Nanobody variants against an archaeal transcriptional regulator

The target is a transcriptional regulator from Archaea, or possibly one domain of it: MPWDEISYTVASKTRKSVVLKLTVPRTPTFLANNLKINLANISRALTELEEKGIVECLTPDQRVGKIYSLTKKGNEVISTIKTMEET

The starting nanobody, numbered sequentially rather than by an antibody scheme: QVQLVESGGGLVQPGGSLRLSCAASGSYLRLAGYGWYRQAPGEQRESVASMFNNGQINYADSVKGRFTISRDNAKNTVALQMNSLKPEDTAVYYCHAASIEKFKLFRYWGQGTQVTVSS

The predicted pose of the binder on its target:
Amino acid sequence: MPWDEISYTVASKTRKSVVLKLTVPRTPTFLANNLKINLANISRALTELEEKGIVECLTPDQRVGKIYSLTKKGNEVISTIKTMEET
Amino acid sequence: QVQLVESGGGLVQPGGSLRLSCAASGSYLRLAGYGWYRQAPGEQRESVASMFNNGQINYADSVKGRFTISRDNAKNTVALQMNSLKPEDTAVYYCHAASIEKFKLFRYWGQGTQVTVSS
């Protein structure tokens, strides 16, 4: 159970919002527009989540328009958060 | 304010069975996750089994098929049925509960109960 990653994700409103939207692969621009959070904060959250192994870039060779998705660990993190909050 | 109390530990021979129980009290927080961890001397505490209110269950690979986690909502207890016990299962077993409130994860631990598997 990735308790440290769960705690890290829920401790930031931006990180939590980003993770919840990445059940489908998304660009930072999509996330910024959809969540109404400025692009710089989205990009920082994605970097933080990637460093923890929660998200990954599917297009590492692109410098613009990168596509992000959840890792296996990230899917476990979001599944756990959702099940814990349903109670 | 949340208290977890384990019971059912003891000494058992290899191949034997034990049933651990965990009683939760003072549950004014929404507890949504339950689990069992174990720690052998000189080792890190490791997850053994976890259960959520939606019925999702996870087991460590080393115990799959031998251990079963269950919950009795009427008694507010969580149990771990341990079958086909091996010497490497020797550890202190801890009950664990968790909840999320706003921007914080809360985790609660029992005192631990010793399980010893020896000839």

All structures and binding effects here are inferred by computation, not observed.

The first variant makes I100T and R107K in the starting design, and the call is that predicted binding is sharply down. In the binder's CDR3, Ile100 rests against the target's Val10, Ile81 and Met84, and Arg107 lies against the target's Trp3. Threonine brings a hydroxyl to a nonpolar patch, while lysine lacks the flat guanidinium group that suits an aromatic ring. Either could matter, but the variant has no reliable pose in which to check.

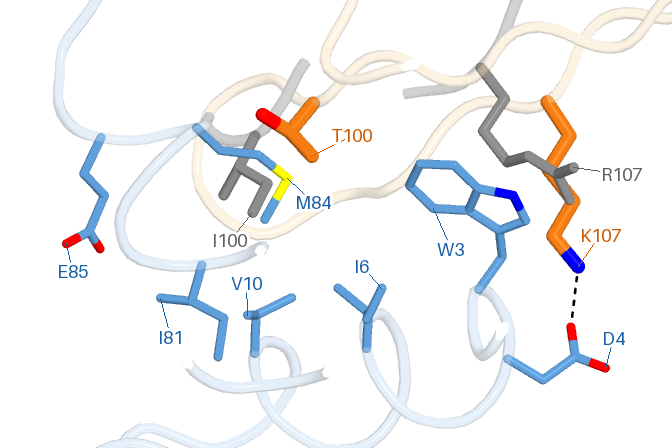
I100T and R107K near target Trp3, Val10, Ile81 and Met84, with old side chains in gray, new ones in orange and target residues in blue. The close-ups each come from a single predicted structure, whose polar contacts are dashed; the description keeps to bonds found in a majority of the models.

Combining N53Y with S99D is predicted to strongly disfavor binding. The binder's Asn53, in CDR2, has no consistent partner, and its Ser99 only grazes target Met84. Added bulk or a charge near that methionine may be responsible, but the variant finds no dependable placement and the original contacts explain little.

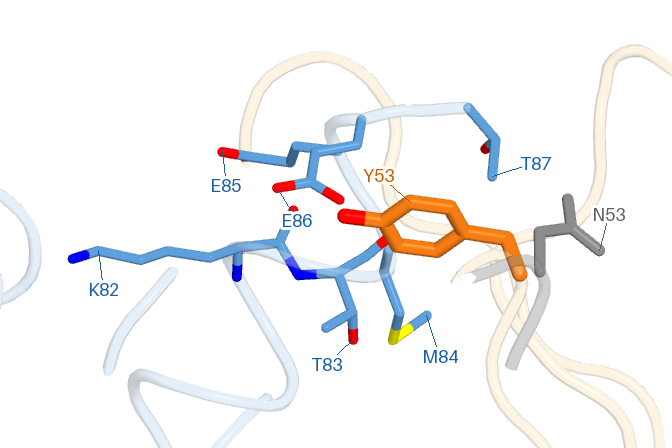
N53Y laid onto the earlier design's pose, near target Thr83, Met84, Glu85 and Glu86.

With F103V and R107M, the complex is expected to form far less readily. The binder gives up both the CDR3 ring that leans on target Lys13 and the arginine against target Trp3. No convincing pose emerges, and the two effects cannot be separated.

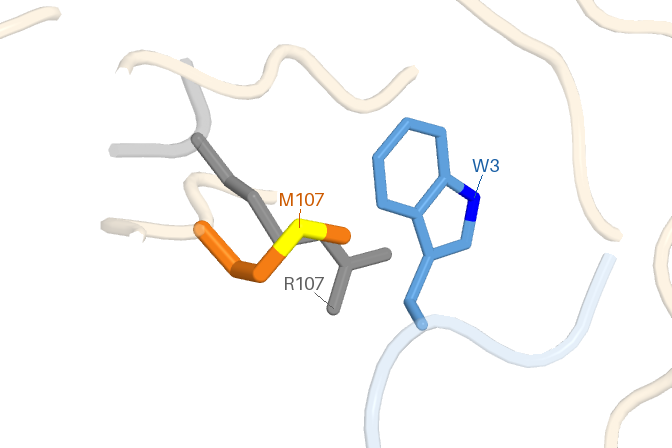
R107M beside target Trp3.

For R107Y alone, computed binding falls steeply. Tyrosine might seem a natural partner for the target's Trp3, yet the model can no longer place the binder with certainty. A rigid ring may fit this spot less well than arginine's flexible, polar-tipped chain.

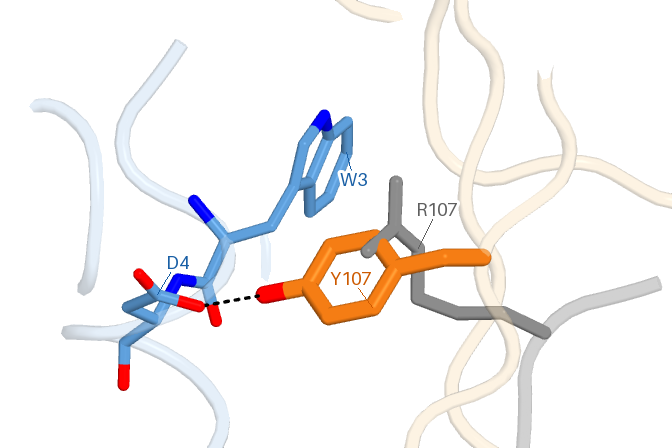
R107Y beside target Trp3 and Asp4.

The pair L31P and I100K weighs heavily against predicted binding. The binder's Leu31 makes no lasting contact, though proline could reshape CDR1. Lysine at 100 would put a charge against the target's Val10, Ile81 and Met84. Both are plausible reasons why the binding mode becomes uncertain.

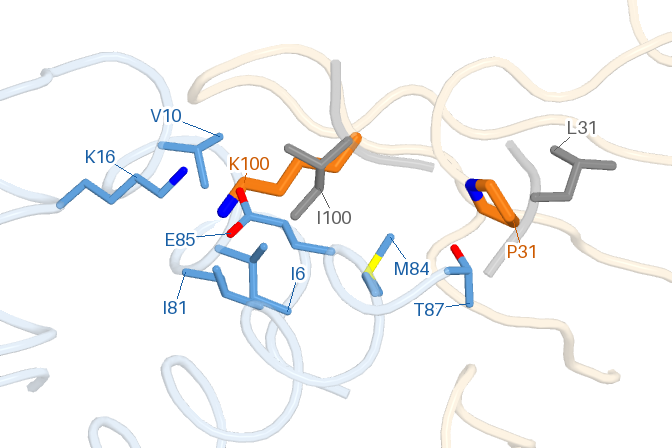
I100K and L31P laid onto the earlier design's pose, with target Val10, Lys16, Ile81 and Met84.

Upon S99T and I100V, the modelled complex forms much less readily. Both changes are conservative: valine is a carbon short of the isoleucine that fills the patch around target Met84, and threonine adds a branch next door. The pose is nonetheless unreliable, suggesting that this stretch of CDR3 needs a close fit.

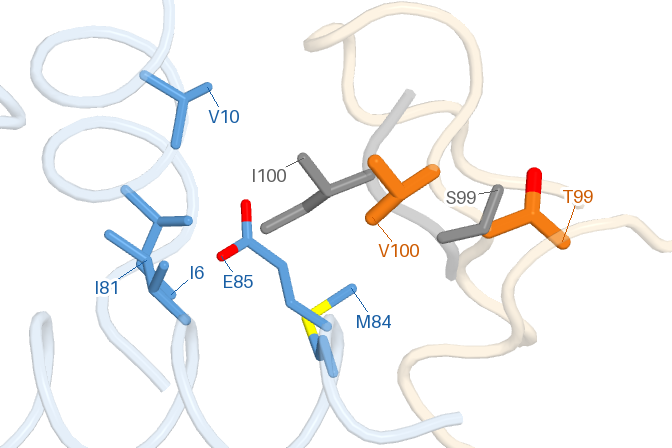
I100V and S99T laid onto the earlier design's pose, near target Val10, Ile81 and Met84.

The call for A98L with I100L is that predicted binding is down. The binder's small Ala98 sits against target Trp3, where leucine may crowd the ring, and leucine at 100 keeps isoleucine's volume but moves its branch. No firm pose results, so hydrophobicity alone seems insufficient for this pair of positions.

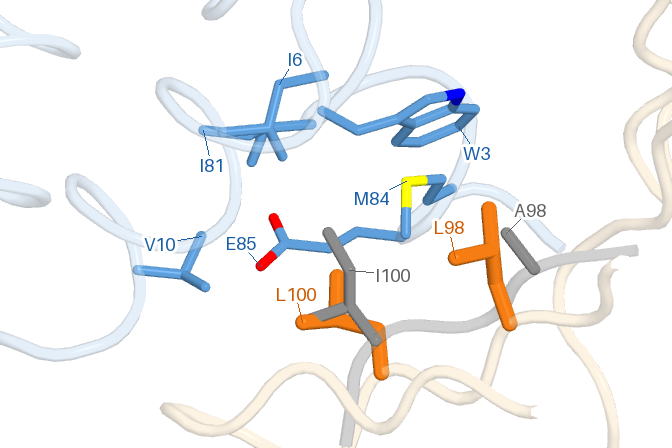
I100L and A98L near target Trp3, Val10, Ile81 and Met84.

Together, R30I and F103I are computed to disfavor binding by a wide margin. The binder's Arg30 just brushes the target's terminal Thr87, while Phe103 lies on target Lys13. The variant drops a surface charge and trades the ring for a branched side chain, but without a trustworthy pose neither can be singled out.

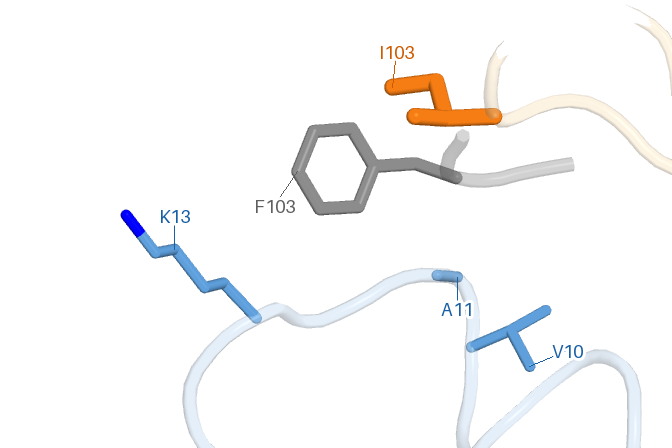
F103I laid onto the earlier design's pose, near target Val10, Ala11 and Lys13.

With R30E and L31I, the complex is predicted to form about as readily. The faint contact with target Thr87 disappears, and neither new residue finds a regular partner. This part of CDR1 appears peripheral enough to accept a charge reversal. The starting design remains the current lead.

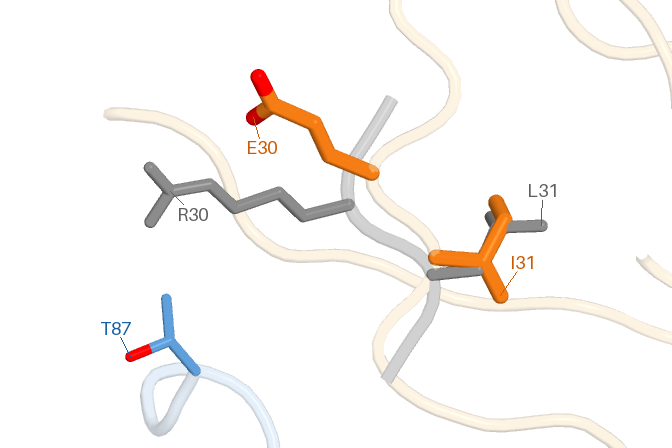
R30E and L31I with target Thr87.

For L105H, expected binding drops sharply. The binder's Leu105, in CDR3, nestles against Trp3 and Ser7 on a target helix. Histidine is flatter and more polar, and with it the binder has no settled placement. Because the change comes alone, it is good evidence that leucine's shape or nonpolar surface matters here.

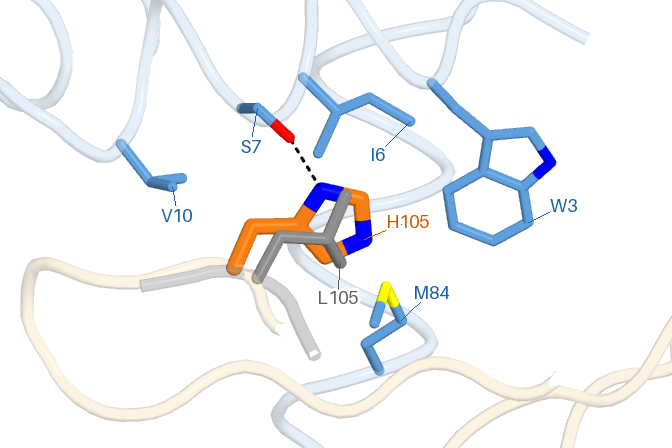
L105H near target Trp3, Ile6, Ser7, Val10 and Met84.

Pairing F103Y with R107Q favors predicted binding. Tyr103 keeps the ring against target Lys13 and adds a hydroxyl that may suit a partly exposed site. Gln107 still lies on target Trp3, offering a flat polar tip on a flexible chain, as arginine does. The partners are unchanged, so the contacts do not reveal which change helps. Both are carried into the new lead.

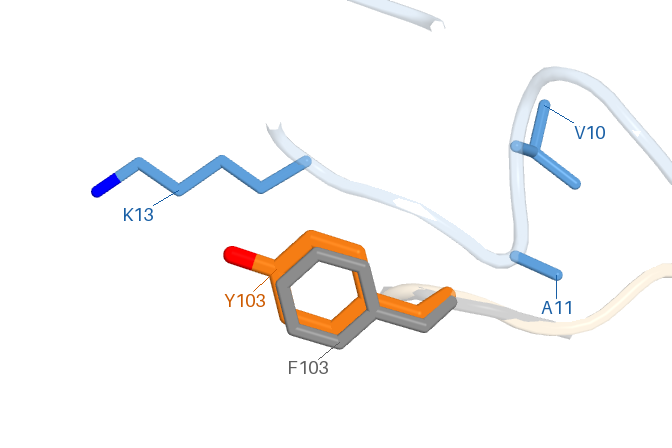
F103Y near target Val10, Ala11 and Lys13.

Upon K102E, the modelled complex forms about as readily as with the current lead. The binder's Lys102 has no stable contact, and glutamate only skims target Val10. Charge seems to matter little at this CDR3 position, and the lead keeps its lysine.

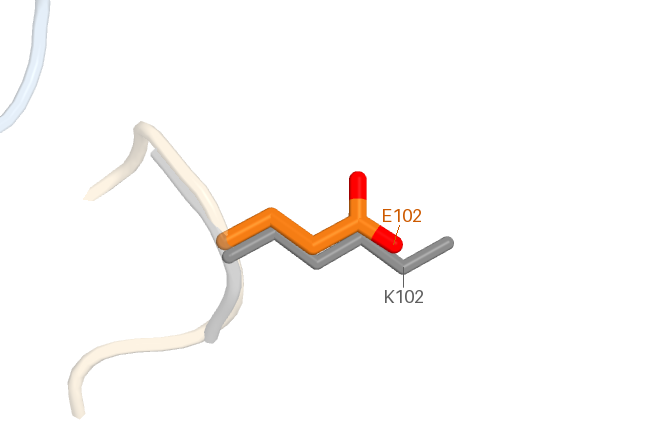
K102E, with no target residue close enough to be drawn.

The call for G33L is that predicted binding is strongly up. The binder's Gly33, in CDR1, has no side chain to offer, whereas leucine reaches target Trp3. That ring is already flanked by the binder's His96, Ala98, Leu105 and Gln107, and hydrogen-bonded to framework Tyr37. Leucine probably fills a gap and buries more of the tryptophan. This variant becomes the current lead.

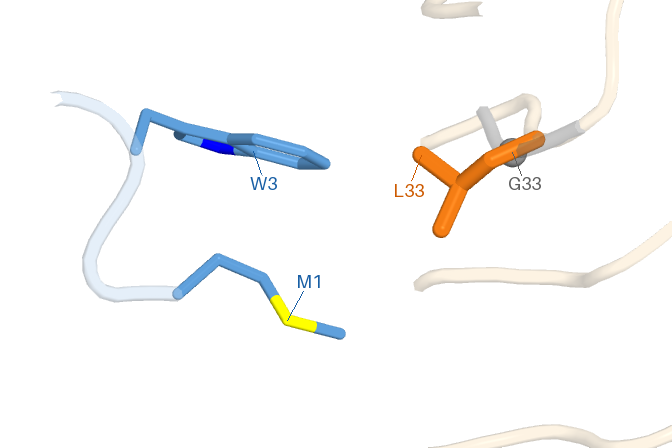
G33L near target Met1 and Trp3.

Y103G has a roughly neutral influence on computed binding. In the current lead, Tyr103 rests on target Ala11 as well as Lys13, while glycine only grazes Val10 and Ala11. The ring is therefore dispensable, at least with Leu33 present, which cautions against blaming the earlier valine and isoleucine results on its loss alone. The lead retains tyrosine.

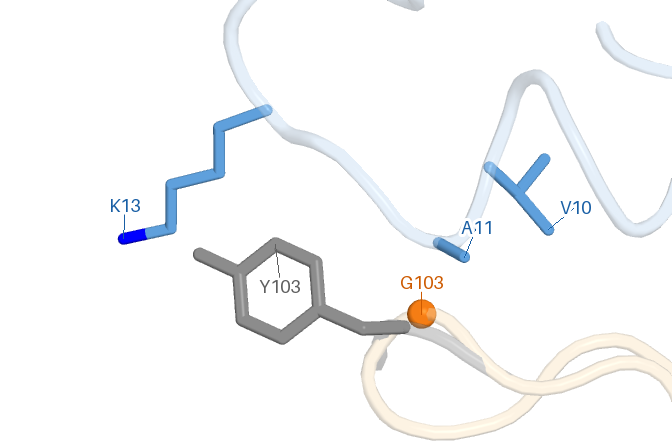
Y103G near target Val10, Ala11 and Lys13.

With N53R and Q107R, the complex is expected to form more readily. Where the binder's Asn53 had no steady partner, Arg53 hydrogen-bonds to the backbone of Glu86 in the target's acidic tail. The restored Arg107 lies against target Trp3, as glutamine did. The new bond is an appealing explanation, but neither change is tested alone. Both go into the lead.

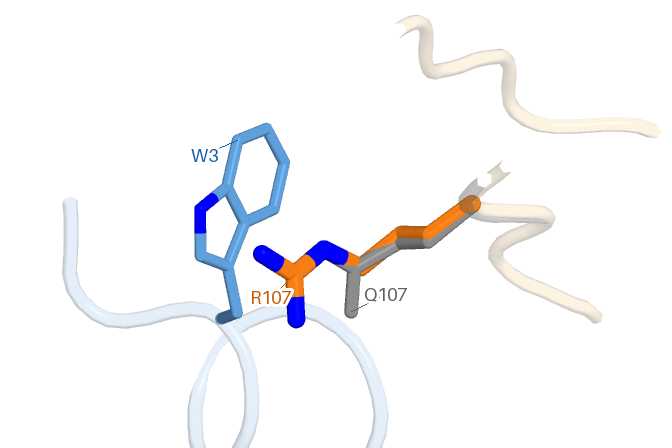
Q107R beside target Trp3.

For Y103P, predicted binding is far lower. Like glycine, proline keeps only a light touch on target Val10 and Ala11, but its effects spread: the binder's Ile100 loses target Val10, and Leu105 picks up target Met84. Since glycine was tolerated, the likely cause is proline's backbone constraint distorting CDR3. The current lead stands.

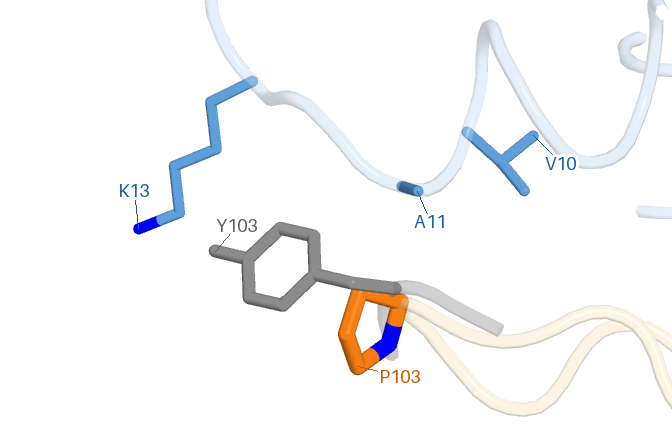
Y103P near target Val10, Ala11 and Lys13.

The best design overall carries G33L, N53R and F103Y, with position 107 back at arginine. It is predicted to bind far better than the start, and its interface is modelled with confidence. Its sequence is: QVQLVESGGGLVQPGGSLRLSCAASGSYLRLALYGWYRQAPGEQRESVASMFRNGQINYADSVKGRFTISRDNAKNTVALQMNSLKPEDTAVYYCHAASIEKYKLFRYWGQGTQVTVSS

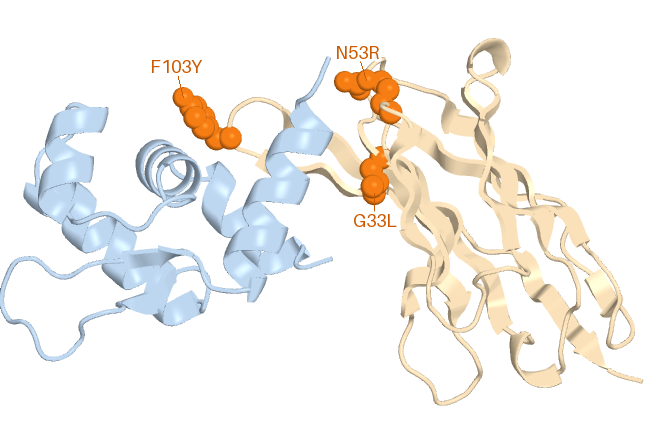
The whole final complex, with the target in pale blue, the binder in pale orange and side chains that differ from the start as orange spheres.

Against this target, the predictions favor a binder that encloses Trp3. On the binder, that means leucine at 33 and 105, with single changes supporting both, alongside Tyr37, His96 and a small Ala98. Position 107 suits a flexible side chain with a flat polar tip, either arginine or glutamine.

The neighboring nonpolar surface of the target is covered by Ile100, on Val10, Ile81 and Met84, with help from Ala32 and Phe52 on Met84. Phe52 also meets target Met1, Thr80 and Thr83. Every variant replacing Ile100 fares worse, although each includes a second change. At the edge, the best design uses Arg53 and Asn54 as hydrogen-bond partners for target Glu86.

Binder positions 30, 31 and 102 appear to offer some freedom, and 103 accepts an aromatic ring or glycine. The predictions argue against proline at 103, histidine at 105 and tyrosine at 107, and they advise caution with even conservative changes from 98 to 100.